The target is ribosomal RNA large subunit methyltransferase H from Verrucomicrobiota.

Target sequence: MHWRIVTVGKPALSWARQGLDDYLHRLRRVAKVEHVVIKEGPRDHVETQLLQASADSFRIVLDERGKAYRSLDLARWIEQKDLHGTKRASLIIGGADGHSAAFRAQADECWTLSSFTLQHEIALVVLAEQLYRAYSILRNEPYHRE

Starting minibinder sequence: SEEESREEEFREYFERYEEEREELLQALARFQEAAEESDGKGSEDEEEFGKFFWQQLRARQELEEEFFEALAQ

Structure prediction before any mutation:
Amino acid sequence: MHWRIVTVGKPALSWARQGLDDYLHRLRRVAKVEHVVIKEGPRDHVETQLLQASADSFRIVLDERGKAYRSLDLARWIEQKDLHGTKRASLIIGGADGHSAAFRAQADECWTLSSFTLQHEIALVVLAEQLYRAYSILRNEPYHRE
Amino acid sequence: SEEESREEEFREYFERYEEEREELLQALARFQEAAEESDGKGSEDEEEFGKFFWQQLRARQELEEEFFEALAQ
């Protein structure tokens, strides 16, 4: 799986940037990962840039109404997408203005990280940690050690 | 059997881990919410809470690595 993590705006929290860099580094040892940052701007322009950045990929939009995955469930999701030939997945964390209905219609799935609303920088660190954990699970499950 | 025991340990570890992770996310969300409601300079307090949160994630990562190493024995 080749991941694109697509975010809006410059990071402002130093601890969040440090945490993200660490988990992206760890994740890159087990998967191909790009981090693409879209500049803040009017919603329609940002949505155009988000669609361009996520072209030719399975689009996942982070939204509080999306499906929640526990770590084991996310590991199963990755395994199933790999088995079905999905080569690229884009995780889209939008800006403060949210997303239009037209944009959400372009998503293949919507995910939520928890039952709590998190700032996008914090959500990004949580997402990176959860992805790394899912790959750790896949590498270390007893039946996968065959 | 040994295979069934390893699978059970694996499952139990991640059930407990998921509960602990959810508690940490809840604490983070409450801190974030409180910071948004205050007009004050929470930047120093935000930085300190962020370091704590990051340290908690890292500590859990290290425990996970130890668990996988032990499970492979």

All structures here are computed, and every effect on binding is a prediction drawn from them, not a measurement.

## Step 1: E3Y/Q32M/E47R

In the starting design, the initial reference, E3 grazes target Y143, Q32 hydrogen-bonds to the backbone of target T117 and Q119, and E47 hydrogen-bonds to target S14. With E3Y/Q32M/E47R, we see far looser predicted binding. No reliable complex emerges. Losing polar anchors may contribute, but the substitutions cannot be separated.

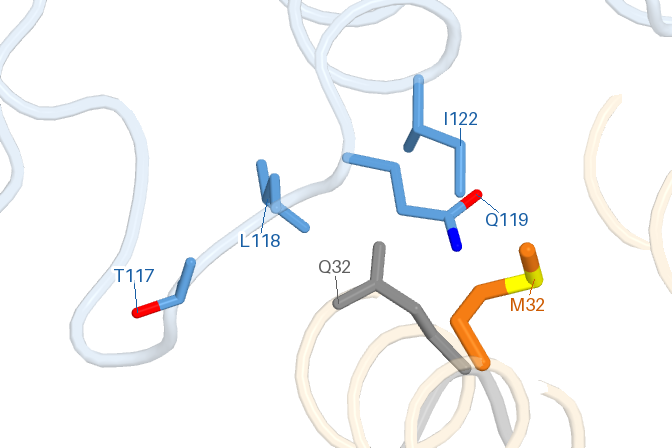
Q32M near target T117, L118 and Q119, with the old side chain gray, the new one orange and target residues blue. Dashes in these pictures mark polar contacts in a single prediction; the text counts only contacts that most of the models share.

## Step 2: A29N

A29, on the binder's first helix, rests against target F116. Once A29N is introduced, the binder is predicted to become weaker. N29 still meets F116, so the contacts do not explain the decline.

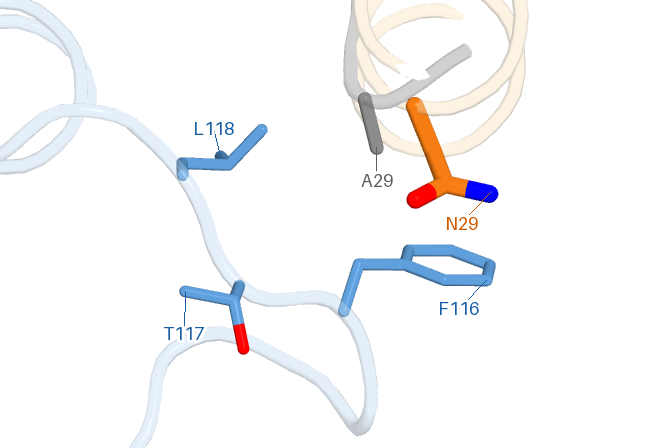
A29N beside target F116, T117 and L118.

## Step 3: F10L/E22S/F68M

Binder F10 lies against target I137, E141 and P142, E22 brushes target S115 and F116, and F68 covers target S136 and N140. Versus the reference, F10L/E22S/F68M is expected to be the weaker binder. Its placement is uncertain. Removing two aromatic rings may cost packing, although E22S could also contribute.

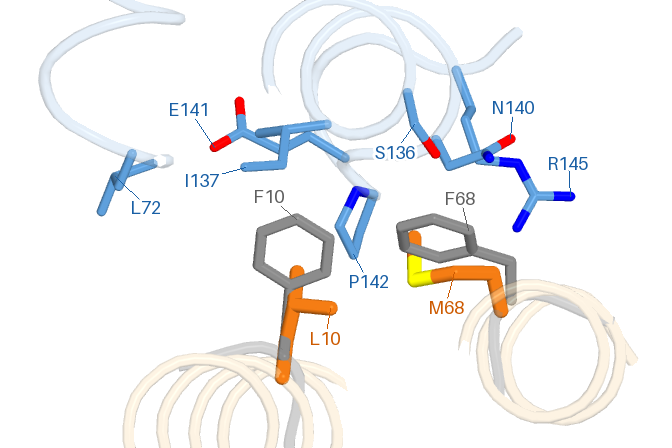
F10L and F68M near target S136, I137, N140, E141 and P142.

## Step 4: A29I

This substitution again replaces the alanine facing target F116. A29I is classified as strongly affinity-reducing in the prediction, and no dependable binding arrangement is found. Together with A29N, this suggests limited room, particularly for a side chain that branches close to the backbone.

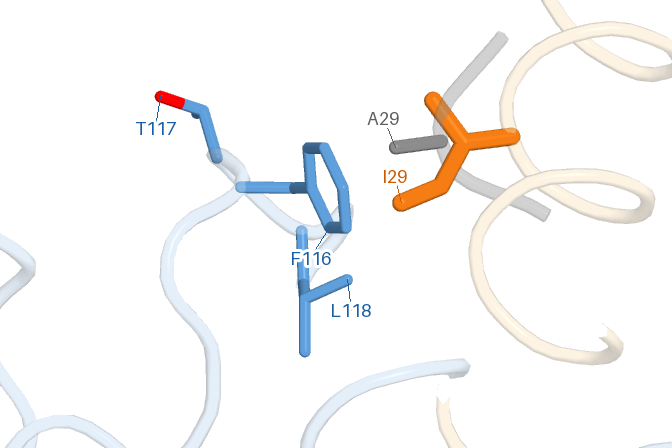
A29I beside target F116, T117 and L118.

## Step 5: A29N/W54L/Q61T

Binder A29 meets target F116; on the second helix, W54 covers target G19, D22 and Y23, and Q61 touches target R26 and Y132. If we introduce A29N/W54L/Q61T, modeled binding tightens, and this variant becomes the reference.

N29 stays on F116, L54 settles against target Q18 and G19, and T61 adds packing and a hydrogen bond to target Y23. Binder Q32 loses its backbone partners. Because A29N alone is unfavorable, the benefit probably involves the smaller residues at 54, 61 or both, which may let the helix seat better.

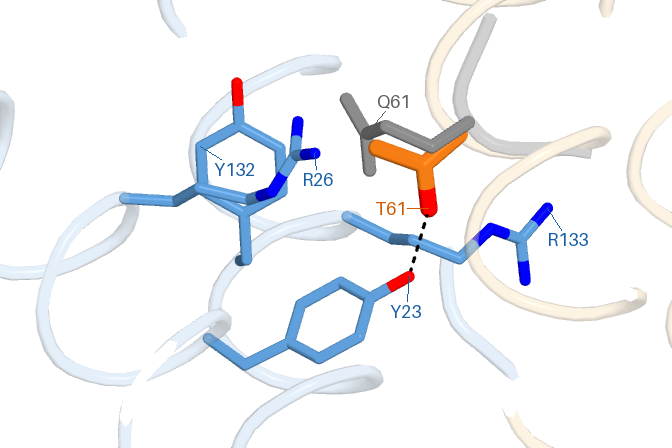
Q61T among target Y23, R26, Y132 and R133.

## Step 6: R58L

In the reference, binder R58 forms a salt bridge with target D22. Once R58L is introduced, the binder is expected to become tighter, and the substitution is carried forward.

L58 packs against target D22 and Y23 and retains its backbone hydrogen bond to Y23. Nonpolar packing apparently outweighs the lost salt bridge. Removing a positive charge may also help, since R58 lies near target R26 in the starting design.

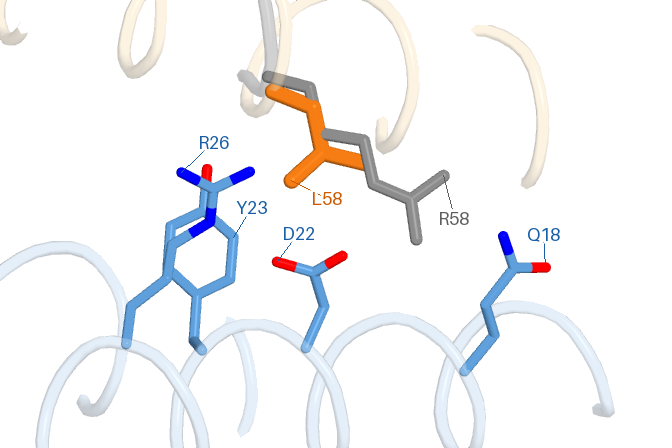
R58L near target D22, Y23 and R26.

## Step 7: L28F/L54Y/L71Y

Binder L28 touches target W15 and I122, L54 touches target W15, Q18 and G19, and L71 has no stable partner. Versus the reference, L28F/L54Y/L71Y is predicted to be the weaker binder.

F28 keeps the same partners, Y54 adds target Y23 and a hydrogen bond to D22, and Y71 reaches target P142 and R145. Binder Y17, however, loses target E129. The added bulk may shift the helices, though no single ring can be blamed.

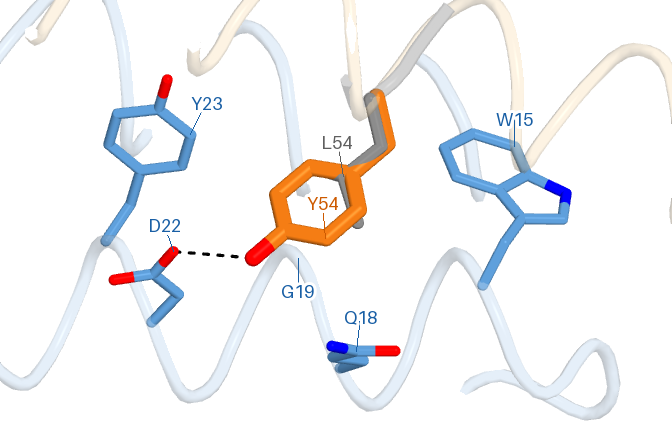
L54Y near target W15, Q18, G19, D22 and Y23.

## Step 8: L28A

This substitution shortens the leucine lying against target W15 and I122. The predicted classification of L28A is affinity-neutral, and the reference stands. A28 only skims I122, while binder Q32 regains hydrogen bonds to the backbone of target T117 and Q119. The leucine's packing appears dispensable or readily compensated.

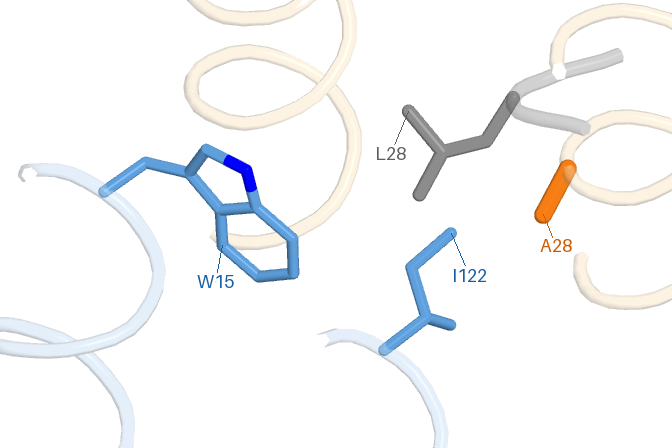
L28A beside target W15 and I122.

## Step 9: F14V

Binder F14, on the first helix, contacts target S71, R133 and I137. With F14V, we see tighter predicted binding, and the variant becomes the reference.

V14 packs on target L72 and I137, and its backbone hydrogen-bonds to target R133. Binder E18 gains a salt bridge to R133, and binder F10 adds target I137 and N140. A compact hydrophobic residue may let its neighbors approach the target more closely.

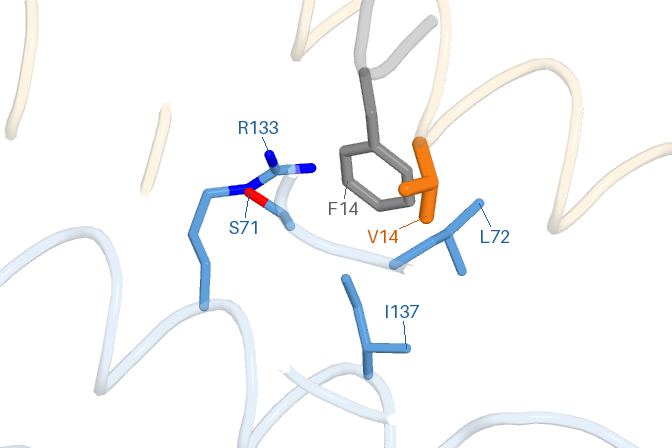
F14V among target S71, L72, R133 and I137.

## Step 10: E62N

Binder E62 forms a salt bridge with target R26. Once E62N is introduced, the binder is predicted to be neither tighter nor weaker, and the substitution is not kept. N62 hydrogen-bonds to R26, suggesting that a neutral polar partner suffices.

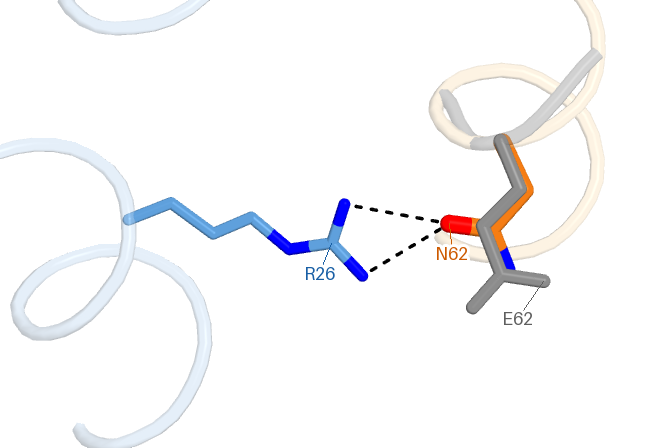
E62N beside target R26.

## Step 11: R11Y

Binder R11 makes only glancing contact with target L72. Versus the reference, R11Y is expected to be about as good a binder, and it is not adopted. Y11 packs on target L72 and E141 and hydrogen-bonds to target R76 and E141. Binder V14 loses L72, which may offset these gains.

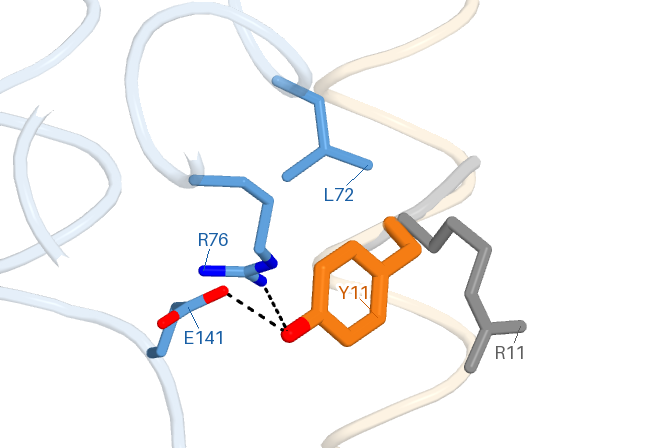
R11Y near target L72, R76 and E141.

## Step 12: L25I

Binder L25 sits against target F116 and V126. L25I is classified as affinity-neutral in the prediction, leaving the reference unchanged. I25 keeps V126 and trades F116 for target L118, so this hydrophobic patch seems to accept either isomer.

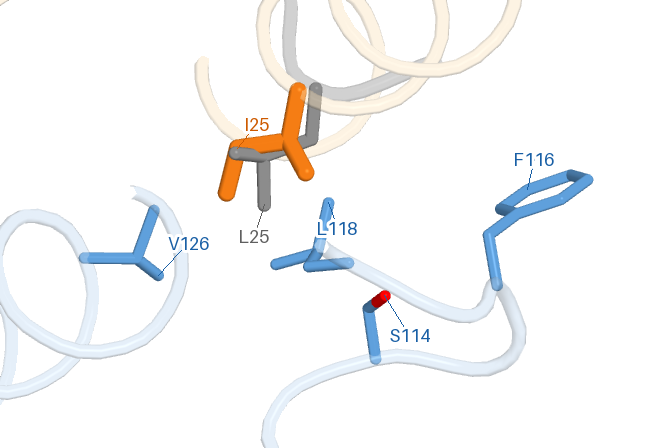
L25I near target F116, L118 and V126.

## Step 13: S1G

S1, at the binder's N-terminus, has no persistent target contact. If we introduce S1G, computed binding holds steady, and serine is retained. G1 is likewise free of the target, which probably explains the indifference.

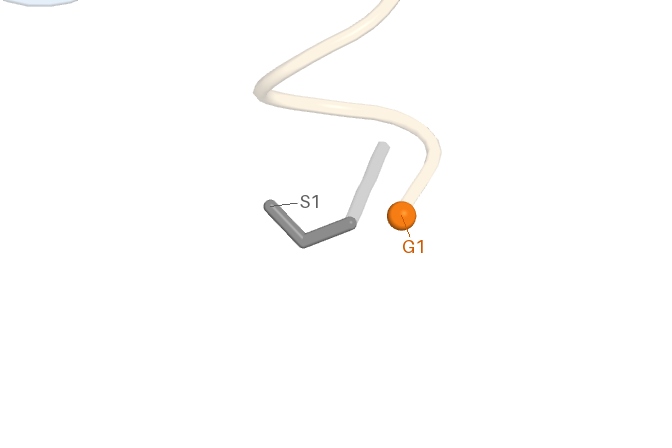
S1G, with no target residue close enough to draw.

## Step 14: E2W/Q32R/T61Y

Binder E2 has no stable partner, Q32 hydrogen-bonds to the backbone of target Q119, and T61 contacts target Y23, R26 and Y132. Once E2W/Q32R/T61Y is introduced, the binder is predicted to become far weaker.

W2 remains unengaged and R32 still bonds to Q119. Y61 hydrogen-bonds to Y132 but abandons Y23. Binder L57 also loses its hydrogen bond to Y23, and V14 and E18 lose their bonds to target R133. The large ring at 61 may displace the binder, but its effect is not isolated.

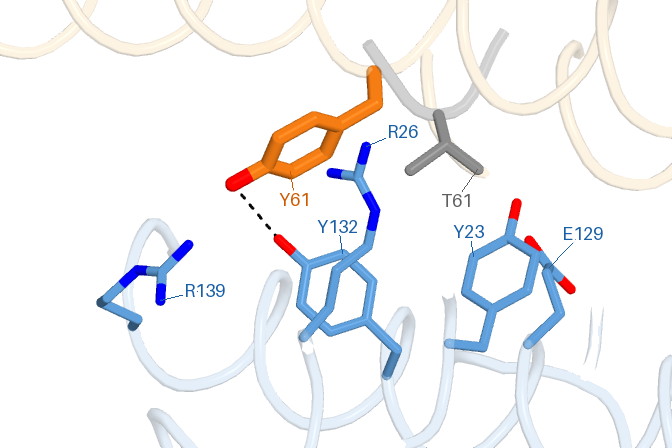
T61Y near target Y23, R26 and Y132.

## Step 15: V14L/E46Q/E62Q

Binder V14 engages target L72, I137 and R133, E46 grazes target W15 and Q119, and E62 pairs with target R26. Versus the reference, V14L/E46Q/E62Q is modeled as the weaker binder.

L14 retains only I137, Q46 touches target L13, and Q62 lets go of R26. A poorer fit at 14 would agree with valine's advantage over phenylalanine, but the other substitutions may share responsibility.

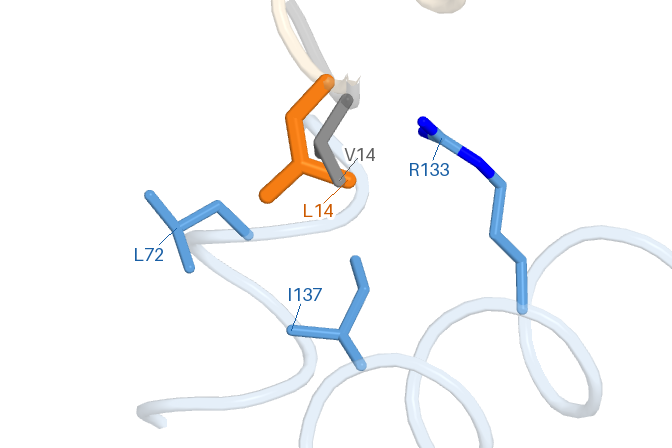
V14L near target L72, R133 and I137.

## Step 16: E7F/R21N/L25I

Binder E7 touches target Y143, and L25 touches target F116 and V126. Binder R21 forms a salt bridge with target E129, hydrogen-bonds to the V126 backbone and packs on Q130. The predicted classification of E7F/R21N/L25I is affinity-reducing.

F7 moves onto target E141 and P142, I25 adds target L118, and N21 makes only a hydrogen bond to E129. Since L25I alone is neutral, losing arginine's reach and charge is a plausible cause, although E7F is not excluded.

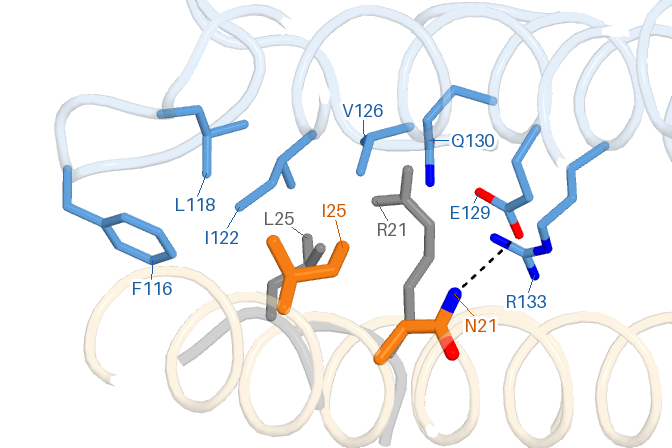
R21N and L25I near target F116, L118, V126, E129 and Q130.

## Step 17: E33T

E33, on the binder's first helix, has no lasting target contact. With E33T, we see steady predicted binding, and the reference stands. T33 also finds no partner, consistent with a position outside the interface.

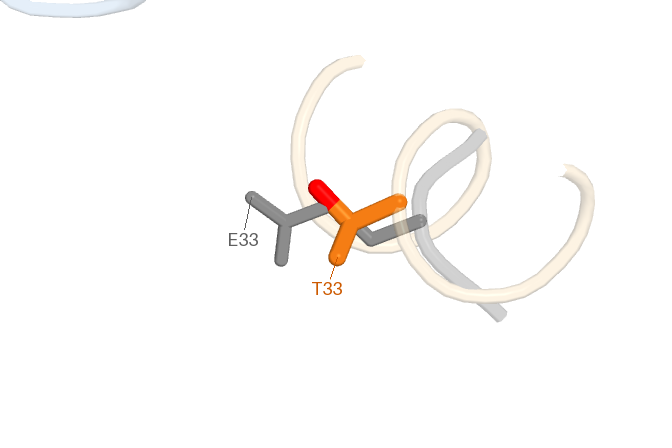
E33T, with no target residue close enough to draw.

## Final design and interface preferences

The best design carries F14V/A29N/W54L/R58L/Q61T. It has a confidently modeled interface and is predicted to bind far better than the starting design.

Final sequence: SEEESREEEFREYVERYEEEREELLQALNRFQEAAEESDGKGSEDEEEFGKFFLQQLLARTELEEEFFEALAQ

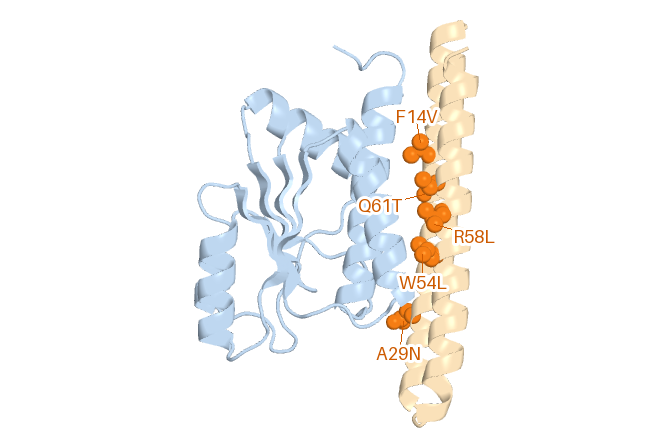
The final complex, with the target pale blue, the binder pale orange and side chains that differ from the start as orange spheres.

The predictions favor compact hydrophobic residues at two binder positions: valine at 14, against target L72 and I137, and leucine at 58, against target D22 and Y23. Leucine at 54 and threonine at 61 complete the fit along the target helix bearing Y23, though they are supported only jointly. Position 25 accepts leucine or isoleucine against target V126.

The favored design also keeps binder R21 paired with target E129, binder E18 and E64 with target R133, and binder E65 with target R26. Binder F10 and F68 cover the target surface from S136 to P142. None of these retained residues is tested alone. Positions 1, 11, 28, 33 and 62 tolerate the single substitutions tried.

The predictions argue against enlarging alanine 29 beside target F116, especially to isoleucine, even though asparagine persists in the best design. Less directly, they disfavor large rings at 54 and 61 and a shorter, neutral residue at 21. On this target, a close fit appears to matter more than added bulk or extra contacts.